Target, transcription and mRNA export factor SUS1: MPSKNDTEALYAQVQRKLVESGEWDRIQLILMNKLNESGWTDDLRHRSKENARDMEPLSFRVLLKGLAPHIQTSIPPAIRKEMMAVIRQYVEKQFE

Starting antibody Fv, with VH and VL each numbered sequentially: VH: DVQLQESGPSLVKPSQTLSLTCSVTGDSSSIYILSWIRKFPGNRLEYMGYVHKSGRSSYNPSLKSRISITRDTSKNQYYLDLNSVTTEDTATYYCANQSTDYWGQGTLVTVSA VL: DIVLTQSPATLSVTPGNSVSLSCRASQSISFNLHWYQQKSHESPRLLIKYASLLASGIPSRFRGRGRGTRFRLSINSVETEDFGMYFCQQMKSDNRTFGGGTKLEIK

Structure prediction before any mutation:
Amino acid sequence: MPSKNDTEALYAQVQRKLVESGEWDRIQLILMNKLNESGWTDDLRHRSKENARDMEPLSFRVLLKGLAPHIQTSIPPAIRKEMMAVIRQYVEKQFE
Amino acid sequence: DVQLQESGPSLVKPSQTLSLTCSVTGDSSSIYILSWIRKFPGNRLEYMGYVHKSGRSSYNPSLKSRISITRDTSKNQYYLDLNSVTTEDTATYYCANQSTDYWGQGTLVTVSA
Amino acid sequence: DIVLTQSPATLSVTPGNSVSLSCRASQSISFNLHWYQQKSHESPRLLIKYASLLASGIPSRFRGRGRGTRFRLSINSVETEDFGMYFCQQMKSDNRTFGGGTKLEIK
């Protein structure tokens, strides 16, 4: 098994390559496009408005904290699977 | 996986309404945008428009005055209506999902007197 | 509307050789471009997503590149099954327009 230091060095290398190549930005844009098309973004917007309606005073920090569990659990499984495939292709491209 | 299939008349007279159905089988819940595309003689593709699962539609501006794309969620069916057709609407008509990795087999519609 | 211009209109190639097809957008579409193959009497087949990602089941001899307004599809070592029409499509706007196509034919 690789050591903890070897694994951390590999993650840092991969992260740097993705950021420097601009591929990290592409991955984020593809994810947001898929989330928007599925209606996830609209659902989040609706939930944010409902949570903010009764808030006195209005606080972005409190609103975000209340929404965080939903954000973490609401991404459709099909989008998660597809994004893992996208990330795999970009990572493999960096080590060709 | 999802499967798409177009159905409807293969011959329509000028000035009539062309009405087609796209039937969805398999993982139908995976579709949140359904598009209609047509291929003219001479191998030119034209994007016609889409309907979103929310009911919102968007159309090619060149067709906007005579096109309607709708859906029936209870039947997993999507519909194309194209009014006031002419011989220039003769084409093979396809439906496709949002990522366009699934297409119907296509149906040829001839507009002729 | 975003206009996609494909060139050449026809490309003749001997099997085993490599080719490159061009698609130019009338305005920047970033990387929101897909490539399709269509053979006679078949539905279009998605080849490349977002300018450079292979679609499922597509052989690695197909490669896409480009960003902004200029895009290319390369086919290394063309096989006889590769002859047919090739289309680009932009996915930036709701009116997801196609290019006019390139016919790949045997020389």

Every structure and binding outcome here is a prediction from a modeled interface, not a measurement.

## Round 1

The starting design is the first template, and it receives VH T100S + VL K92Q. Neither Thr100 in CDR-H3 nor Lys92 in CDR-L3 has a lasting contact with the target. The predicted binding call is essentially unchanged relative to the template. The new residues do not engage the target either, which probably explains the indifference, and the template stays.

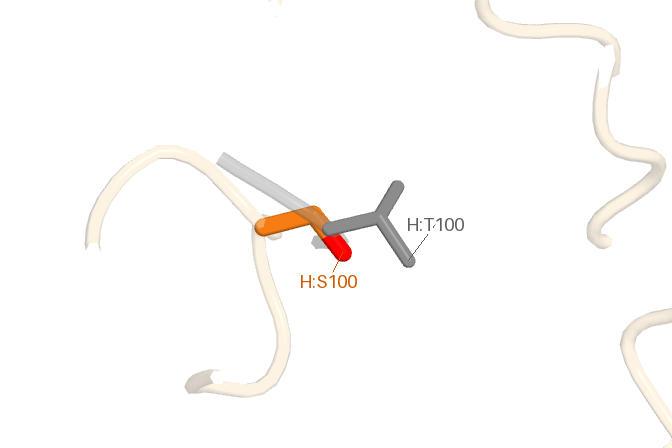
VH T100S, with the old side chain gray and the new one orange; target residues, blue in other close-ups, are too distant to appear. Only one of the repeated predictions is pictured each time, with dashes for its possible hydrogen bonds; the discussion ignores those that don't recur across predictions.

## Round 2

In VH K53N + VH Q98R, the outgoing Lys53 (CDR-H2) grazes target Ser38, and Gln98 (CDR-H3) grazes target Glu37. On the matter of this pair, predicted binding suffers badly. The variant cannot be placed reliably on the target, and the loss of such light contacts does not explain so large a drop.

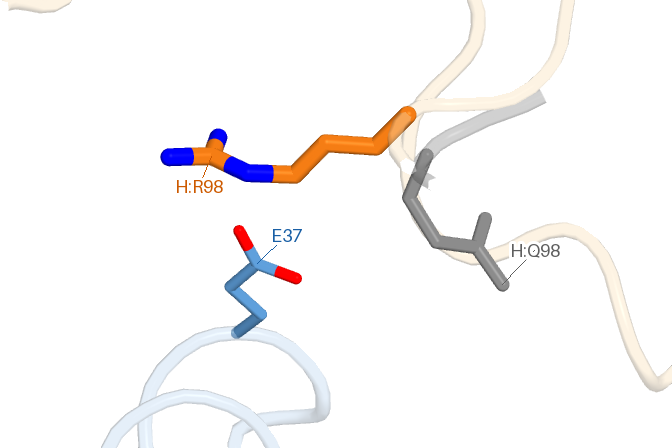
VH Q98R, overlaid on the template's pose, with target Glu37.

## Round 3

VL Y50R + VL L54R alters CDR-L2, where Tyr50 rests against target Ile30 and the Leu54 backbone hydrogen-bonds to target Gln89. Here's the takeaway: predicted binding deteriorates sharply. No dependable binding mode emerges. A charged arginine may be a poor partner for hydrophobic target Ile30, but the two substitutions cannot be judged separately.

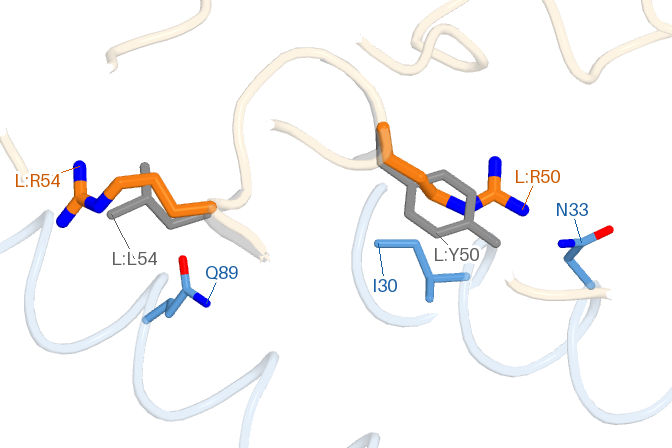
VL Y50R + VL L54R, overlaid on the template's pose, with target Ile30, Asn33 and Gln89.

## Round 4

VL Y50W + VL L53R replaces the tyrosine on target Ile30 and the CDR-L2 leucine that lies against target Val86 and Tyr90. Binding is predicted to be greatly weakened relative to the template. The modeled complex is too uncertain to give contacts. Arginine would bring charge into a nonpolar patch and tryptophan needs more room than tyrosine, so either could be responsible.

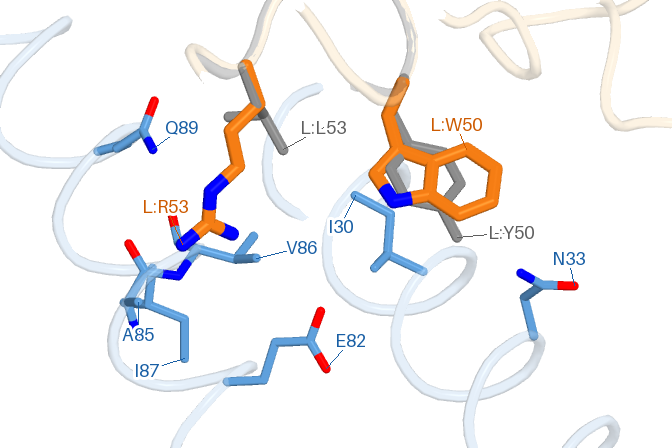
VL Y50W + VL L53R, overlaid on the template's pose, with target residues including Ile30, Asn33, Val86 and Gln89.

## Round 5

This round combines VH H52F + VL L53T + VL L54F. VH His52 (CDR-H2) hydrogen-bonds to the backbone of target Glu37, VL Leu53 covers target Val86 and Tyr90, and the VL Leu54 backbone bonds to target Gln89. On the matter of these three, predicted binding suffers heavily. The Fv finds no convincing position. Phenylalanine cannot reproduce histidine's side-chain hydrogen bond, and threonine offers less nonpolar surface than leucine; both may contribute.

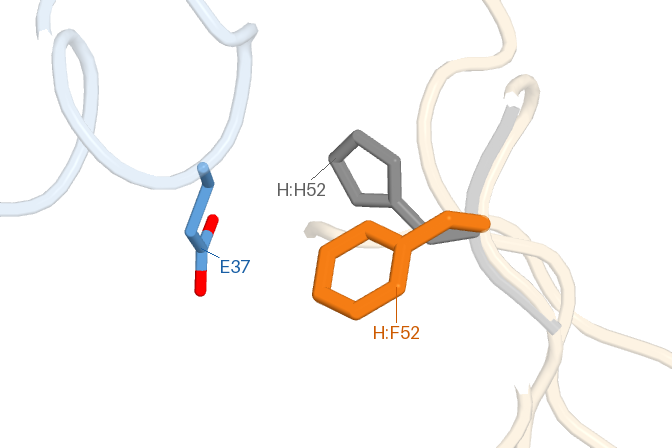
VH H52F, overlaid on the template's pose, with target Glu37.

## Round 6

VH Y32G + VL L53F removes the CDR-H1 ring that lies on target Glu37 and Ser38 and enlarges the residue on target Val86 and Tyr90. The takeaway is that predicted binding holds roughly steady, so the template stays.

The pose shifts, with VL Phe53 against target Ala85, Val86 and Gln89 and VH Gly32 only brushing target Glu37. In VH, His52 bonds to the backbone of target Asn36, Lys53 meets target Ser38, and Arg56 forms a salt bridge with target Asp42. VL Phe31 loses target Leu29. Gains and losses appear to cancel.

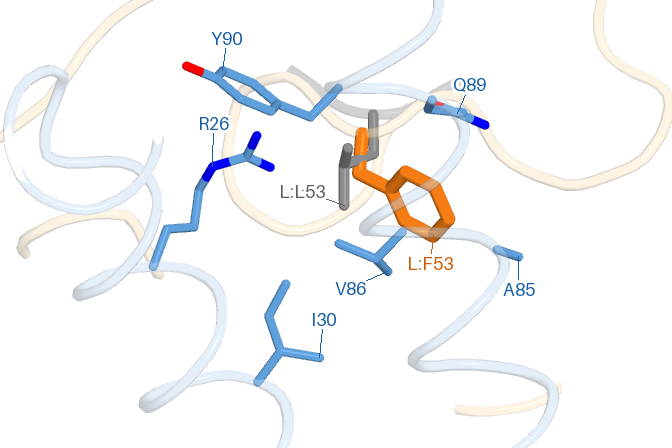
VL L53F with target Arg26, Ile30, Ala85, Val86, Gln89 and Tyr90.

## Round 7

Next is VL F31L + VL L53A + VL R96S. Phe31 (CDR-L1) lies across target Arg26, Leu29 and Ile30, Leu53 covers target Val86 and Tyr90, and Arg96 (CDR-L3) forms a salt bridge with target Glu37. The computed call is much weaker binding than the template's. No trustworthy pose remains, plausibly because two hydrophobic side chains shrink just as a charge pair disappears.

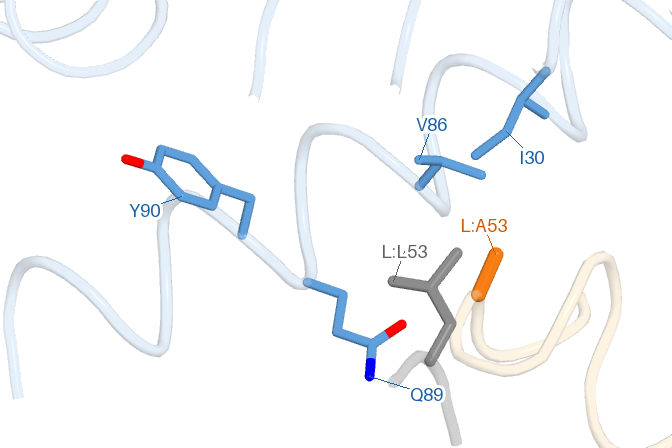
VL L53A with target Ile30, Val86, Gln89 and Tyr90.

## Round 8

VL Y50T + VL L53I again changes the tyrosine on target Ile30 and the leucine on target Val86 and Tyr90. As for this pair, predicted binding suffers severely. The variant's placement is unresolved. Both new side chains branch close to the backbone and may fit the target's helices less well than the originals.

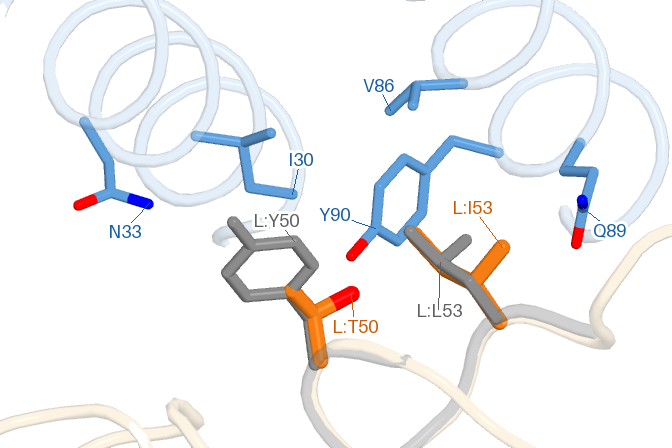
VL Y50T + VL L53I, overlaid on the template's pose, with target Ile30, Asn33, Val86, Gln89 and Tyr90.

## Round 9

In VL S52Q + VL R96H, the original Ser52 (CDR-L2) just reaches target Arg26 and Tyr90, while Arg96 pairs with target Glu37. Here's the takeaway: modeled binding deteriorates greatly. There is no reliable complex to inspect. Histidine is shorter than arginine and mostly neutral, so a lost salt bridge is a likely factor, though the glutamine may also matter.

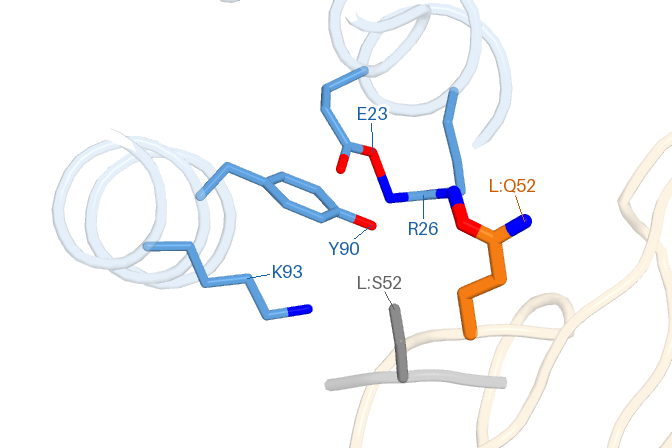
VL S52Q with target Glu23, Arg26, Tyr90 and Lys93.

## Round 10

VH H52R + VL S52D replaces the histidine bonded to the backbone of target Glu37 and the serine skimming target Arg26 and Tyr90. The predicted binding call is improved relative to the template, and both substitutions carry forward.

VL Asp52 forms salt bridges with target Arg26 and Lys93 and a hydrogen bond with target Tyr90. VH Arg52 bonds to the backbone of target Asn36. Placing a carboxylate between two positive side chains is a plausible source of the gain, although neither substitution is tested alone.

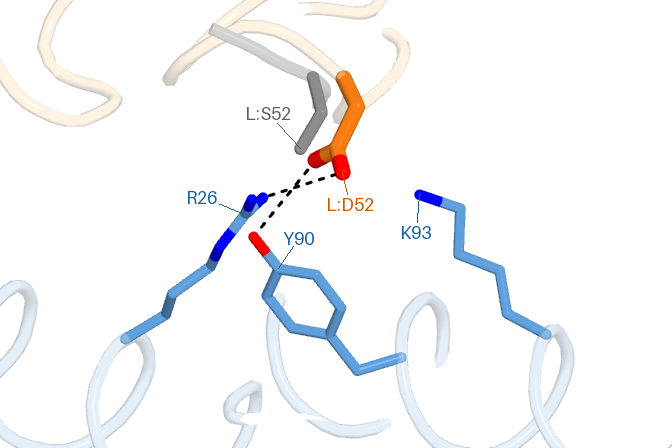
VL S52D with target Arg26, Tyr90 and Lys93.

## Round 11

VH R52F + VL F31K exchanges the arginine bonded to target Asn36 and the ring spanning target Arg26, Leu29 and Ile30. On the matter of these substitutions, predicted binding suffers greatly. No clear pose is found. The lysine would put positive charge near target Arg26 and two hydrophobic residues, and phenylalanine lacks arginine's hydrogen-bond donors, so both may be costly.

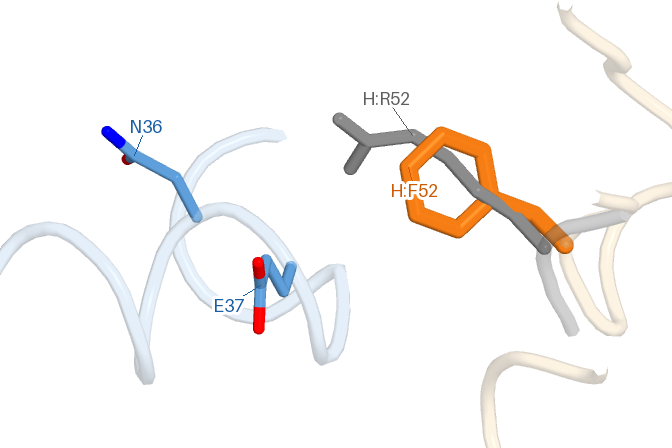
VH R52F, overlaid on the template's pose, with target Asn36 and Glu37.

## Round 12

VH R52T + VL L53E changes the same partner of target Asn36, along with the leucine that now contacts target Val86, Gln89 and Tyr90. The takeaway is a steep deterioration in predicted binding. New contacts cannot be assigned with confidence. Burying glutamate on a largely nonpolar surface is probably unfavorable, and threonine may be too short to reach the target backbone.

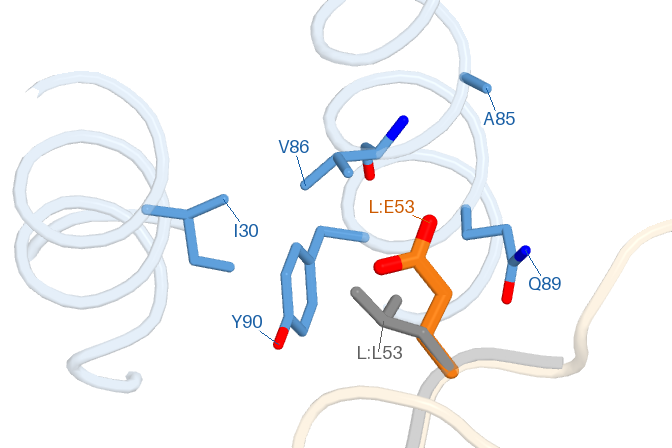
VL L53E, overlaid on the template's pose, with target Ile30, Ala85, Val86, Gln89 and Tyr90.

## Round 13

In VH T100S + VL L54Y, the threonine has no persistent target contact, and the leucine bonds to target Gln89 through its backbone. Binding is predicted to improve relative to the template, which takes on both substitutions.

VL Tyr54 keeps the backbone bond and VH Ser100 remains unengaged, so the contacts do not explain the gain. VH T100S was part of the neutral pair in round 1, which hints at the tyrosine without isolating it.

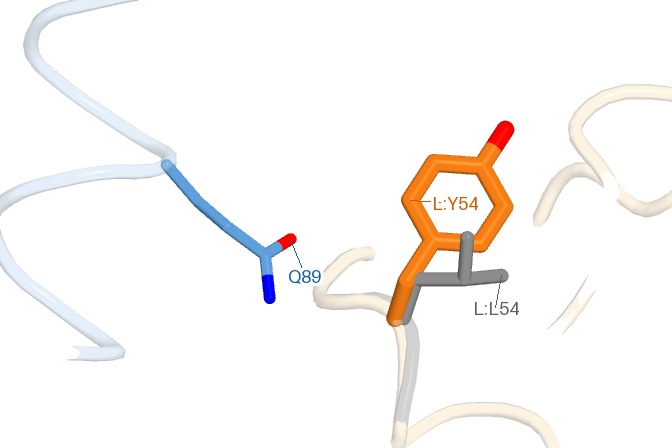
VL L54Y with target Gln89.

## Round 14

VH S30L + VL L53I replaces a CDR-H1 serine that brushes target Ala78 and the leucine on target Val86, Gln89 and Tyr90. With this pair, predicted binding suffers.

The pose moves, leaving VL Ile53 against target Arg26 and Val86 and VH Leu30 without a stable partner. VH Tyr32 loses a hydrogen bond to target Glu82, and VL Phe31 leaves target Leu29 and Ile30. Shape may matter at VL 53 as well as hydrophobicity, though the VH substitution could share the blame.

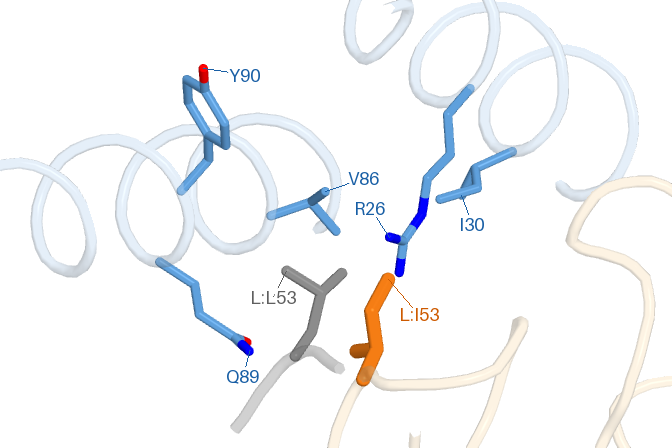
VL L53I with target Arg26, Ile30, Val86, Gln89 and Tyr90.

## Round 15

The substitutions are VH R52Y + VL D52E. The arginine bonds to the backbone of target Asn36 and leans on target Glu37; the aspartate engages target Arg26, Tyr90 and Lys93. Here's the takeaway: computed binding deteriorates sharply.

In a shifted pose, VL Glu52 keeps the bridge to target Arg26 but loses the other two partners and approaches the like-charged target Glu23. VH Tyr52 hydrogen-bonds to target Asn36, and VH Tyr32 trades target Glu37, Ile79 and Glu82 for target Gly39 and Asp42. Glutamate's extra carbon may overshoot the basic site, but the new tyrosine could also drive the shift.

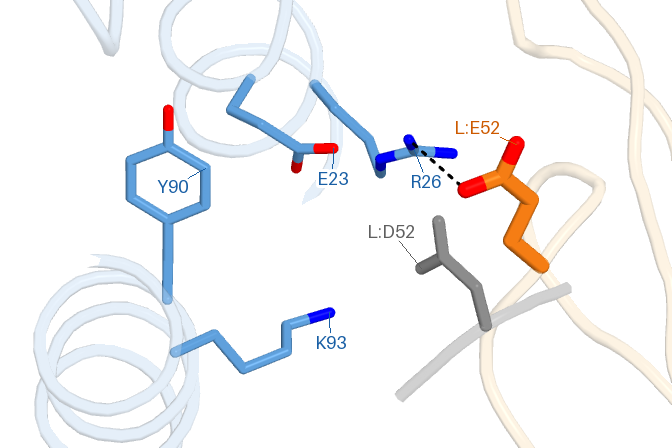
VL D52E with target Glu23, Arg26, Tyr90 and Lys93.

## Round 16

This round makes VH I33K + VH S57T + VL N32W. Ile33 (CDR-H1) rests against target Glu37, while Ser57 (CDR-H2) and Asn32 (CDR-L1) have no consistent target contact. The predicted call is improved binding relative to the template, and all three carry forward.

VH Lys33 stays against target Glu37 and adds a salt bridge to it, VL Trp32 covers target Leu29, Ile30 and Asn33, and VH Thr57 stays unengaged. VL Tyr50 gains a hydrogen bond to target Lys34 and VL Asp52 a backbone bond to target Lys93, while VH Arg52 loses its bond to target Asn36. The new charge pair and the larger buried surface probably both help.

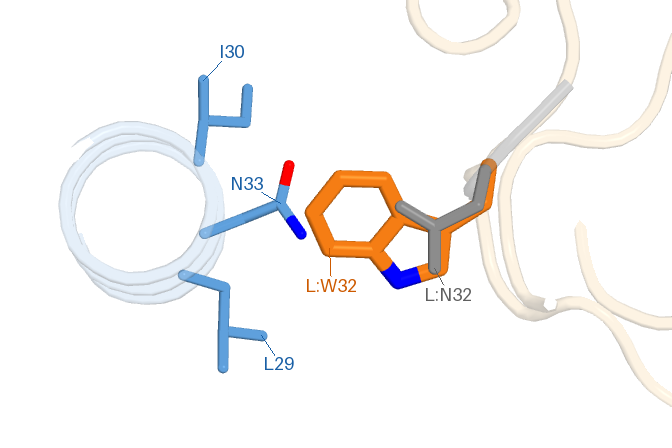
VL N32W with target Leu29, Ile30 and Asn33.

## Round 17

In VH S30I + VH Q98K, the serine lightly contacts target Ala78, and the glutamine now hydrogen-bonds to target Glu82. On the matter of this pair, predicted binding suffers, and the template stays.

VH Ile30 finds no lasting contact, and VH Lys98 lies against target Glu37. VH Ser99 loses its own bond to target Glu82 and VH Arg52 leaves target Glu37, although VL Asp52 regains a bond to target Tyr90. Disrupted hydrogen bonding around target Glu82 is a likely cost.

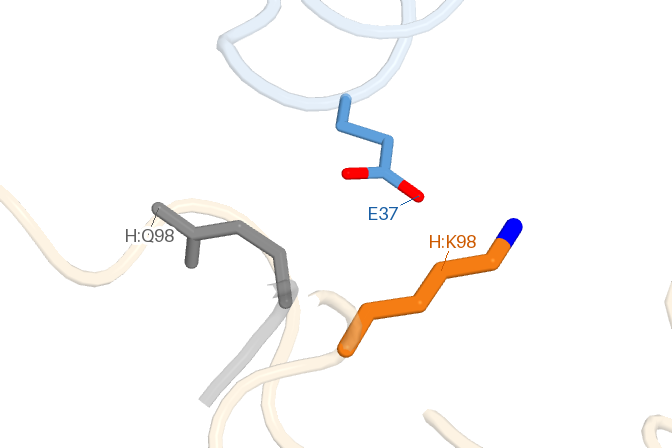
VH Q98K with target Glu37, the template overlaid on the variant's pose.

## The resulting design

The best design is the round 16 template: VH: DVQLQESGPSLVKPSQTLSLTCSVTGDSSSIYKLSWIRKFPGNRLEYMGYVRKSGRTSYNPSLKSRISITRDTSKNQYYLDLNSVTTEDTATYYCANQSSDYWGQGTLVTVSA VL: DIVLTQSPATLSVTPGNSVSLSCRASQSISFWLHWYQQKSHESPRLLIKYADLYASGIPSRFRGRGRGTRFRLSINSVETEDFGMYFCQQMKSDNRTFGGGTKLEIK

It carries VH I33K + H52R + S57T + T100S and VL N32W + S52D + L54Y. Its predicted binding is far better than the starting design's, and its interface is modeled with moderate confidence.

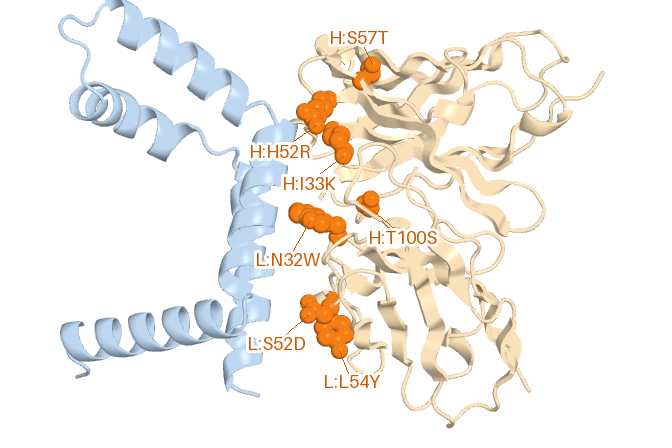
The final complex, with the target pale blue, the binder pale orange and side chains that differ from the start as orange spheres.

## What the predictions favor

On the target's hydrophobic surface, the predictions favor aromatic rings at VL 31, 32 and 50 around target Leu29 and Ile30, and leucine at VL 53 against target Val86 and Tyr90. Phenylalanine at VL 53 is tolerated in one combination, with a shifted pose. Beside this patch, they favor a short acid, VL Asp52, between target Arg26 and Lys93. VL 54 holds target Gln89 through its backbone, with tyrosine in the best design.

Target Glu37 is best met with positive side chains: VH Lys33 and VL Arg96 form salt bridges, with VH Arg52 alongside. Target Glu82 instead takes neutral hydrogen-bond donors, VH Tyr32, Gln98 and Ser99. One like-charge pairing remains untested, framework VL Arg67 near target Arg26.

The predictions disfavor designs with charge at VL 31, 50 or 53, small or beta-branched residues at VL 53, or longer side chains at VL 52. The same holds for basic residues at VH 98, bulky aliphatic residues at VH 30, phenylalanine, tyrosine or threonine at VH 52, and loss of VL Arg96. Because every round combines substitutions, each single-position preference remains an inference.